The target is an HD/PDEase domain-containing protein from Listeriaceae.

Target sequence: MDNQMLDKAKVYIQKKFADEKTGHDWYHIDRVYKMAVFLQSKEGGNLMLIKMAALFHDFADSKLNSDPTQAGQVMEDWFRSHGLTEDEVQNISSIIENVSFSHGKSKQAKLDVESKIVQDADRLDAIGAIGIARCFTYGGVKGRYIYNLKNMEGSSIQHFYDKLLLIKDKIQTDTARPIAHTRHEALVSFLNTLENECNIQF

Starting nanobody, numbered sequentially along the chain: QVQLQESGGGLVQPGGSLRLSCIASGRTDLIAVMGWFRQVPGKERTFVSGIKLIGDRTYYVNSVKGRFTISRDRAKNTVYLQMNSLKPEDTAVYYCAARLLFRPQIYWGQGTQVTVSS

Predicted starting complex, target first:
């Protein structure tokens, strides 16, 4: 894997996600990529595997694909056609599977450092100021209320409790933990400010 | 989840004073408001006083204004109700209450008896 192949991967992913409006766009992938590179600089791991896994981490996501298995095959075929060895293909695919598995499910303990890095980079993008913006963007696309005290299940605020407020406790790398703490505080601060504006008492 | 523990109830003569305390534990970073409700046997719990934990804005039912003061110790996750000039009609079980940010569920303490009689 070299920088020329990496540049082709970036162009390919930019094209695939050009019209995505659910908060899983190219800019999400770019933020995850940059964060993963930063985490690698402190935690170690194979940088090119981490870069490639970050770029492709949403490629076969079940929320974005009607046939995730076929999307995964398309991704692996792309790797092979651009000169990646079978070991490289399997290593990148394994990292992506570990990231995708954790999005909605618990995973048993021992992940490799590359998987922890990409997973943490992706988790960090779900919290903080950007996580808040993404939450309401997605909620708007799905027709959710901002909040509704009589219909919590149909609100974007419920997603804070279902997922976002839990993320800091799922962080795997030492480098990501203080970042997650700061972004978690942003979530809590936002909720407090919004509640004051809504003047919700008992 | 949030856990609430009251203390400070008791028996007092009319015109006397009591101070109730409520310590919060658990997910205290998500508490929007804490306060006190009271219940007389056979009746619904009724609001007494509350404090918003951001900005410390306080609220009182009219029957206790000027006599009761709610306050908090941020460092101890504790809310206080100073009850002065107590009247027999203040006799009730007093419950500490908390509500989380944007959640309608009220978390309750176990209650503490306040009895005002000669």
């Amino acid at each position: 894997m070299d920088n020329q192949m990496l540049d082709k991967a970036k162009v390919y992913i930019q094209k695939k996600f050009a019209d995505e409006k659910t908060g899983h766009d190219w800019y999400h992938i770019d933020r995850v990529y940059k964060m993963a590179v930063f985490l690698q600089s402190k935690e170690g791991g194979n940088l090119m595997l981490i870069k490639m896994a970050a770029l492709f981490h949403d490629f076969a996501d079940s929320k974005l694909n009607s046939d995730p298995t076929q999307a995964g095959q398309v991704m692996e075929d792309w790797f092979r056609s651009h000169g990646l060895t079978e070991d490289e293909v399997q290593n990148i695919s394994s990292i992506i599977e570990n990231v995708s598995f954790s999005h909605g499910k618990s995973k048993q303990a021992k992940l490799d450092v590359e998987s922890k890095i990409v997973q943490d980079a992706d988790r960090l993008d779900a919290i903080g100021a950007i996580g808040i913006a993404r939450c309401f963007t997605y909620g708007g696309v799905k027709g959710r209320y901002i909040y509704n005290l009589k219909n919590m299940e149909g609100s974007s605020i419920q997603h804070f409790y279902d997922k976002l407020l839990l993320i800091k406790d799922k962080i795997q790398t030492d480098t990501a933990r203080p970042i997650a703490h700061t972004r978690h505080e942003a979530l809590v601060s936002f909720l407090n400010t919004l509640e004051n504006e809504c003047n919700i008492q008992f | 989840q949030v856990q609430l523990q009251e203390s400070g109830g008791g028996l007092v003569q009319p015109g006397g004073s009591l101070r109730l305390s409520c310590i919060a534990s658990g997910r205290t970073d998500l508490i929007a408001v804490m306060g006190w409700f009271r219940q007389v046997p056979g009746k619904e719990r009724t609001f007494v006083s509350g404090i918003k934990l951001i900005g410390d804005r306080t609220y009182y039912v009219n029957s206790v204004k000027g006599r009761f003061t709610i306050s908090r110790d941020r460092a101890k996750n504790t809310v206080y109700l100073q009850m002065n000039s107590l009247k027999p009609e203040d006799t009730a079980v007093y419950y500490c209450a908390a509500r989380l940010l944007f959640r309608p569920q009220i978390y309750w303490g176990q209650g503490t008896q306040v009895t005002v009689s000669s």

All structures and binding effects here are computed estimates, which only experiments could confirm.

The first step paired R27Q in the binder's CDR1 with F102K in CDR3, and predicted affinity was far lower than for the starting design. R27 had only grazed the target's L165 and H184, whereas F102 had nestled among target residues Y147, I157, L194, E195, C198 and I200. The variant could not be placed reliably on the target. A charge in that largely hydrophobic pocket was the likelier cause, though neither substitution was tested alone.

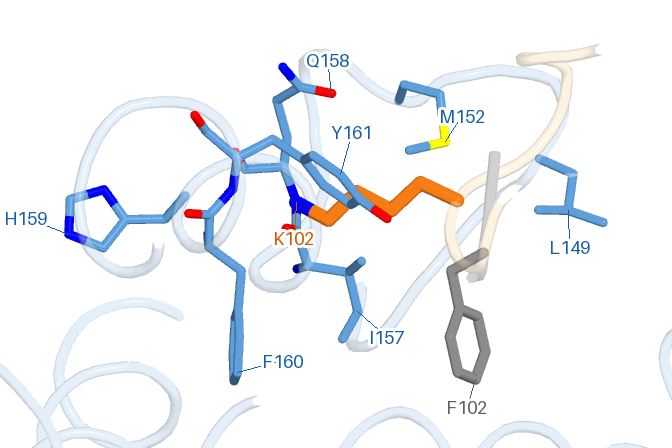
F102K laid onto the earlier design's pose near target I157, Q158 and Y161, with the old side chain in gray, the new one in orange and target residues in blue. In every panel, a dashed line is a polar contact in that particular model; the discussion ignores those that don't recur across predictions.

Next came I54K in CDR2 and L101A in CDR3, and the pair was predicted to bind more tightly. I54 had touched the target's N192, and the longer lysine also reached T193 and N196, a polar stretch of helix that plausibly suited it better. Alanine at 101 kept the backbone hydrogen bond to target Y161 and the contact with L191, but lost N192 and E195. Meanwhile, binder D29 gained contacts with target V188 and N192. Both substitutions entered the running best.

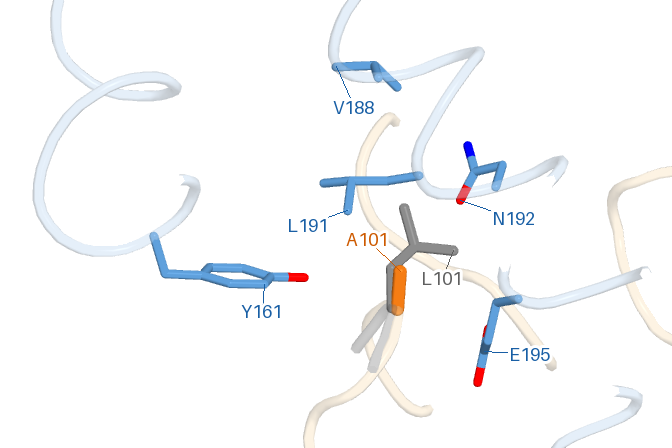
L101A beside target Y161, L191, N192 and E195.

Y59N, in CDR2, left predicted affinity about the same. The tyrosine had rested against target Q201 and hydrogen-bonded to the backbone of F202, while asparagine hardly reached Q201. Those contacts apparently counted for little, and the running best kept Y59.

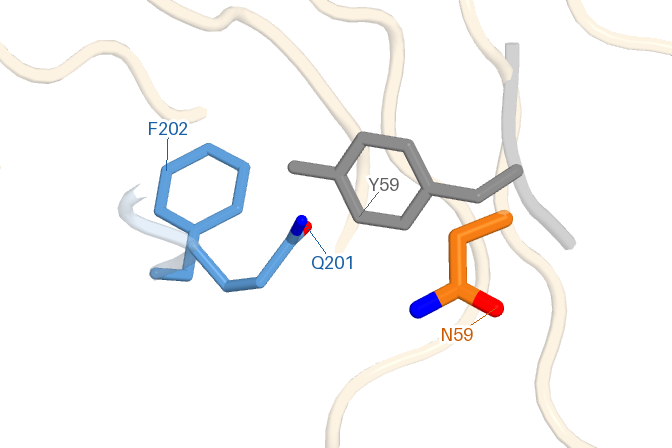
Y59N beside target Q201 and F202.

With V33L in CDR1 and R103F in CDR3, the design came out behind in the prediction. Leucine kept valine's contact with target F202 and added Q201. Phenylalanine still lay against target Y161 but could not supply arginine's hydrogen bond to Q158. Binder R99 also lost its salt bridge to target E195 and its hydrogen bond to the I200 backbone. These polar losses may explain the result, but either substitution could have been responsible, and both were dropped.

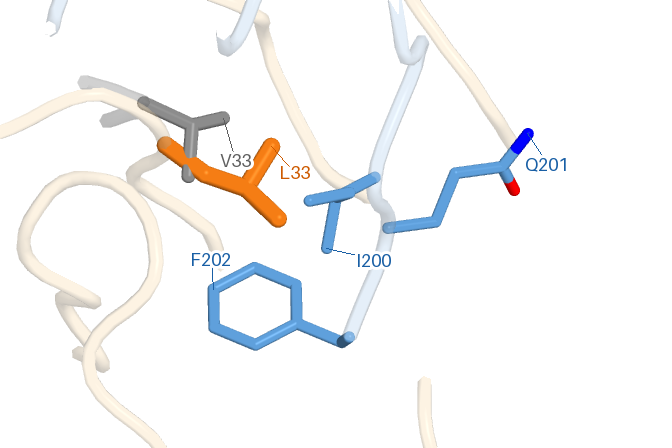
V33L near target I200, Q201 and F202.

Y59R made no real difference to predicted binding and was not kept. Arginine stayed against target Q201 and hydrogen-bonded to it, replacing tyrosine's bond to the F202 backbone. Together with Y59N, this suggested a tolerant position.

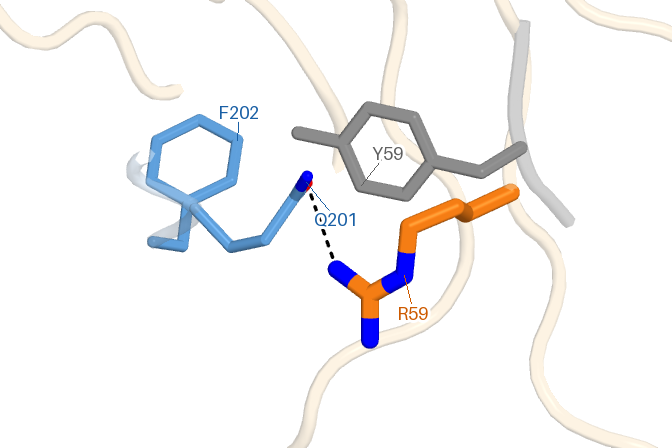
Y59R next to target Q201 and F202.

Two CDR3 substitutions, R99I and F102E, gave a design predicted to bind far more weakly. R99 had formed a salt bridge with target E195 and hydrogen bonds to the backbone of I200 and Q201, none of which an isoleucine side chain can make. Glutamate at 102 offered a negative charge to a greasy pocket bordered by that same E195. Either could have been costly, but no reliable bound structure emerged to show how. The running best stood.

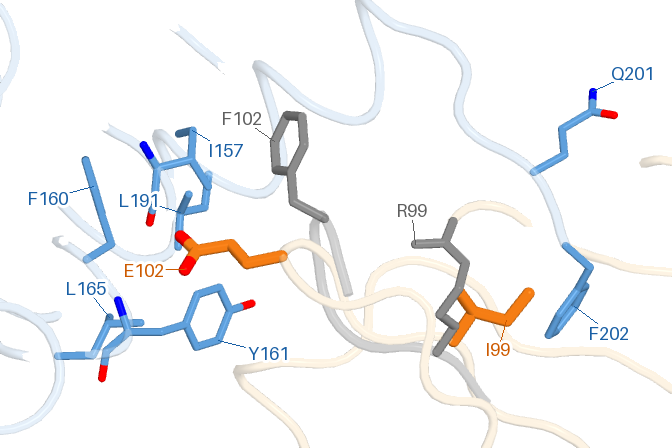
R99I and F102E laid onto the earlier design's pose, with target I157, Y161, L191, Q201 and F202.

The next step combined F102M and Q105E, also in CDR3, and predicted affinity was higher. Methionine kept the ring's pocket contacts except target L191, and its backbone hydrogen-bonded to E195. Binder R99 and P104 regained contact with target I200 and M152, respectively. Position 105 had no lasting contact before or after. A flexible hydrophobic side chain may have let the loop settle better, although a contribution from Q105E could not be excluded. Both were carried forward.

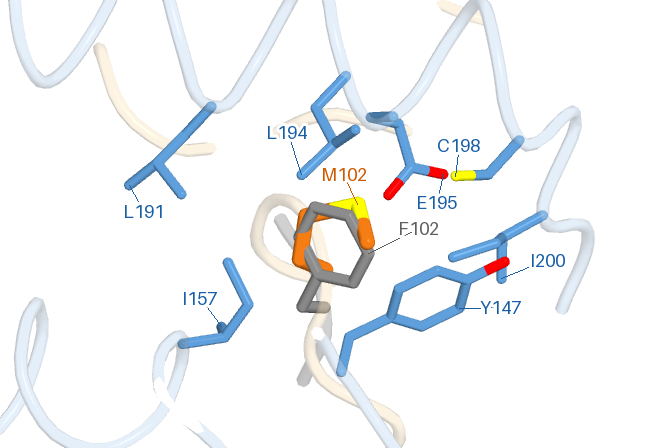
F102M among target Y147, I157, L194, C198 and I200.

D29E in CDR1 with I106L in CDR3 came out level in the prediction. Glutamate still touched target V188 but lost the backbone hydrogen bond to N192, and leucine met target F202 as isoleucine had. Both swaps preserved the side chain's chemistry, which probably explained the tolerance. Neither was adopted.

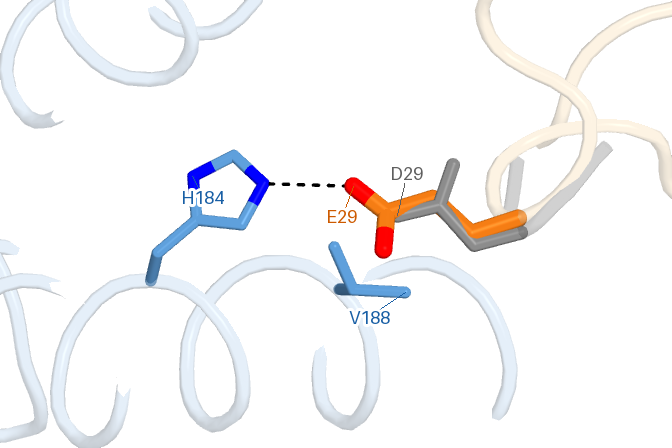
D29E near target H184 and V188.

R99E, on its own, was predicted to bind far more weakly and was discarded. Where arginine had paired with target E195 and bonded to the backbone of I200 and Q201, glutamate set one negative charge beside another. Binder D29 and L30 also lost their hold on target V188. This single substitution showed that position 99 mattered, most likely through its positive charge and hydrogen bonds.

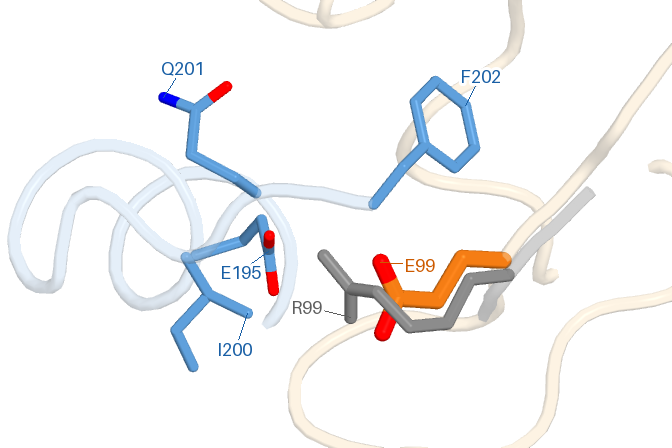
R99E with target E195, I200, Q201 and F202.

A32K and G35W, both in CDR1, put the design far behind in the prediction. Lysine kept alanine's contact with target E195 and added a hydrogen bond to N196. G35 had just brushed target F202, yet the much larger tryptophan found no stable contact, and the binder's framework residues F37 and F47 both lost F202. Added bulk may have distorted the surface that received this terminal residue, though the pair left the blame unresolved. Neither was kept.

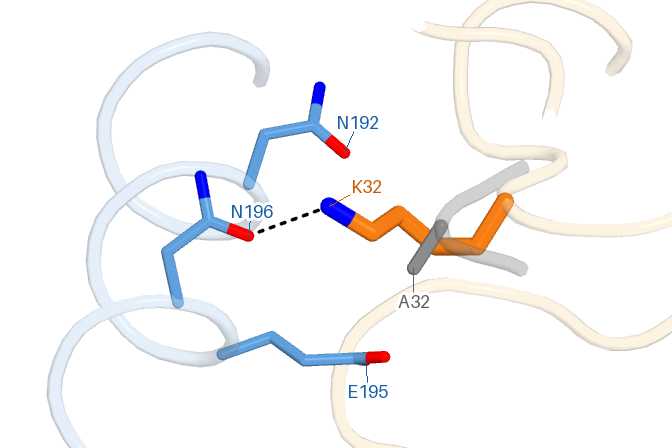
A32K beside target N192, E195 and N196.

In CDR2, K52R with K54D left predicted affinity essentially unchanged. Arginine preserved lysine's salt bridge to target E195 and hydrogen bond to the I200 backbone. Aspartate at 54 gave up the contact with target N192 and only skimmed N196, at no evident cost. The running best retained both lysines.

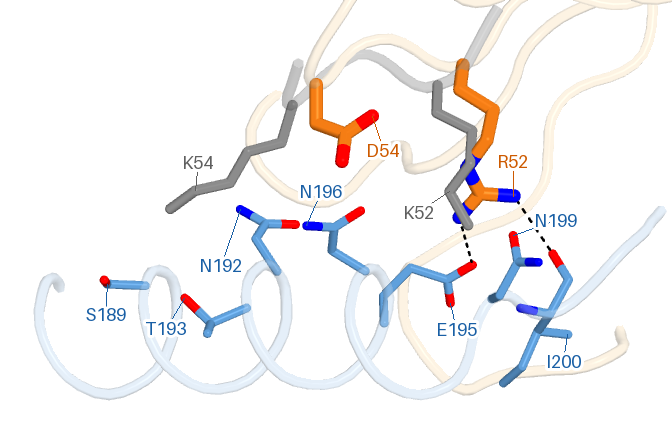
K52R and K54D near target N192, E195, N196 and I200.

K52R alone also tied with the running best in the prediction and was set aside. It kept the same bonds and added a hydrogen bond to target N199, without apparent benefit. Comparison with the previous step implied that reversing the charge at 54 had been roughly neutral too.

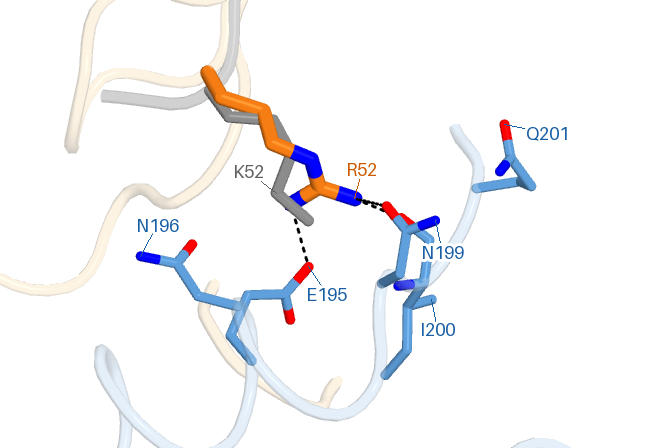
K52R with target E195, N199 and I200.

Predicted binding held steady with M34F in CDR1 and K54G in CDR2, and neither was taken up. Either side chain at 34 made only glancing contact with target F202, while glycine shed most of lysine's contact with target N192 and N196. Again, the lysine at 54 seemed dispensable.

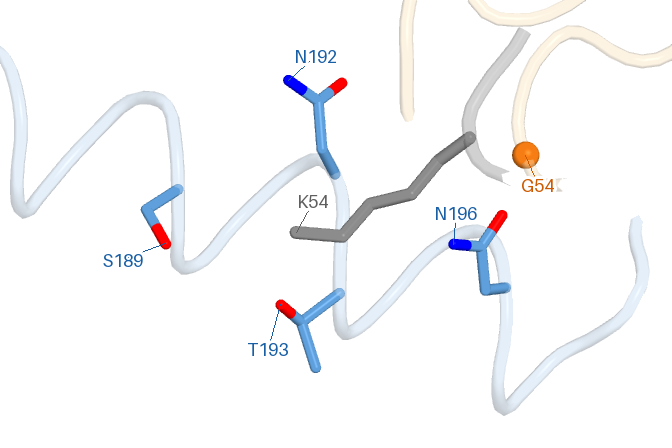
K54G near target N192, T193 and N196.

A101L restored the original CDR3 leucine and came out ahead in the prediction, becoming the running best. It kept the backbone bond to target Y161 and the contact with L191, and reached N192 and E195 again. Fuller coverage of this helix apparently outweighed the contacts that binder D29 and L30 lost with target V188. In hindsight, the second step's gain may have come from replacing I54, though the binder had changed elsewhere since then.

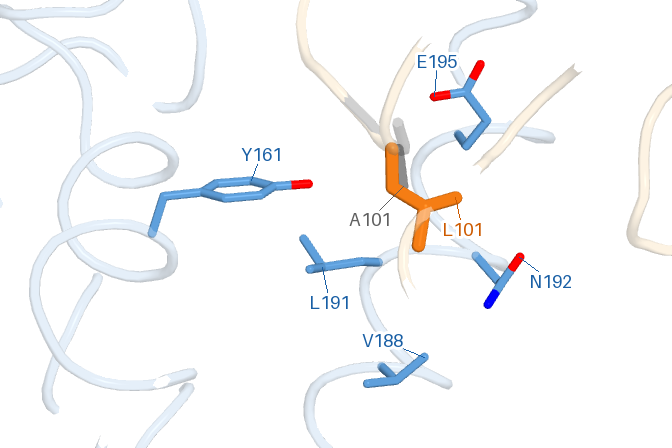
A101L beside target Y161, L191, N192 and E195.

For L101N with P104W, predicted affinity was far lower. Asparagine held on to target Y161 and L191 and hydrogen-bonded to N192, but lost E195. Proline had touched target L149 and M152, whereas tryptophan met only L149, and neighbouring binder R103 lost target M152 and Q158. Removing a rigid proline may have loosened CDR3, and a polar residue at 101 may have added to the cost. Both were rejected.

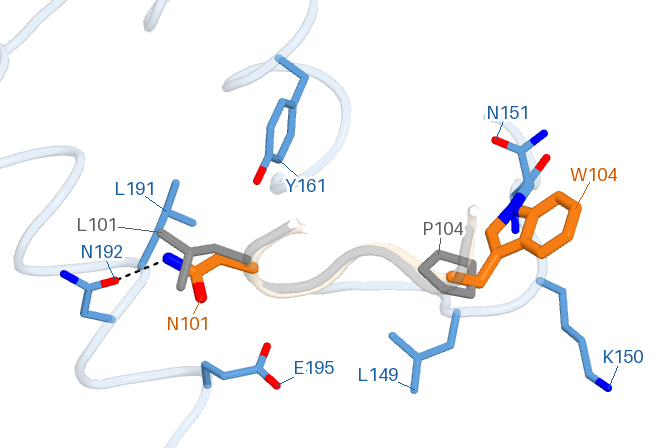
L101N and P104W with target L149, Y161, L191 and N192.

L101Y was predicted to bind about as tightly as the running best, so leucine stayed. Tyrosine made the same backbone bond to target Y161 and covered L191, N192 and E195 as before. The site seemed to have room for a ring without rewarding it.

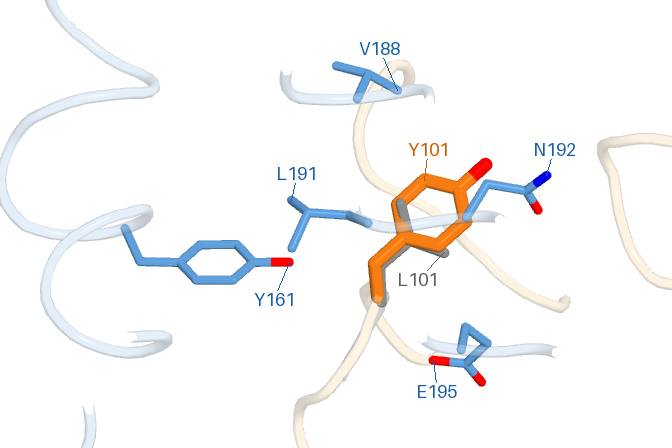
L101Y next to target Y161, L191, N192 and E195.

R103L with P104L came out far behind in the prediction and was dropped. Leucine at 103 still lay against target M152 and Y161 but lacked the hydrogen bond to Q158. Leucine at 104 kept target L149 and lost M152. The missing bond, the missing proline or both could have been responsible, since neither position was ever changed alone.

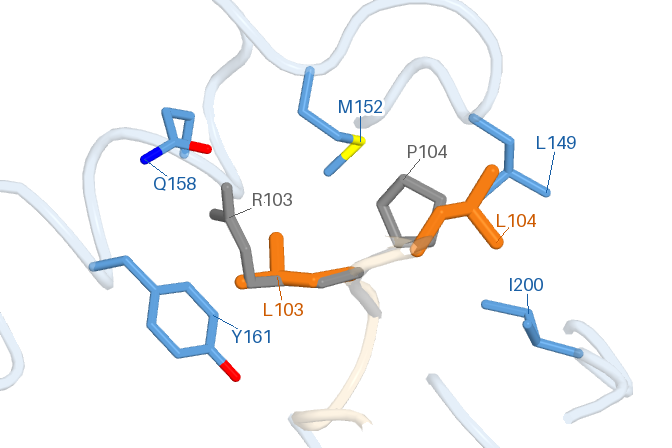
R103L and P104L near target L149, M152, Q158 and Y161.

The best design overall carried I54K, F102M and Q105E. It had a confidently modelled interface and was predicted to bind far more tightly than the starting nanobody.

Final sequence: QVQLQESGGGLVQPGGSLRLSCIASGRTDLIAVMGWFRQVPGKERTFVSGIKLKGDRTYYVNSVKGRFTISRDRAKNTVYLQMNSLKPEDTAVYYCAARLLMRPEIYWGQGTQVTVSS

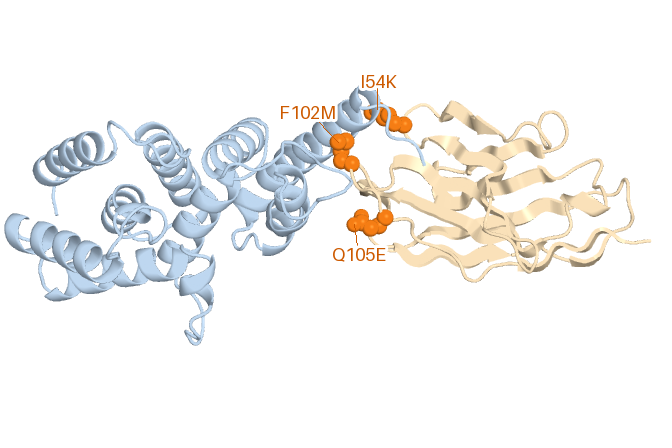
The final complex, with the target in pale blue, the binder in pale orange and side chains that differ from the start as orange spheres.

Against this target, the predictions favored an interface carried by CDR3. They called for arginine at 99, to pair with target E195 and bond to the backbone of I200 and Q201, and a hydrophobic residue at 102 for the pocket lined by target Y147, L194, C198 and I200. Methionine, introduced alongside Q105E, did best there. At 101, leucine or tyrosine against the target helix was preferred to alanine. On the evidence of paired substitutions, R103 and P104 were worth keeping for their contacts with target L149, M152, Q158 and Y161. Binder V33, F37, A97 and I106 supplied a hydrophobic seat for target F202, while positions 54 and 59 tolerated varied replacements and 52 accepted either lysine or arginine.

The clearest thing to avoid was a negative charge at 99. With less certainty, because they came in pairs, the predictions also disfavored a charge of either sign at 102, bulky residues at 32 and 35 together, and the loss of R103 or P104.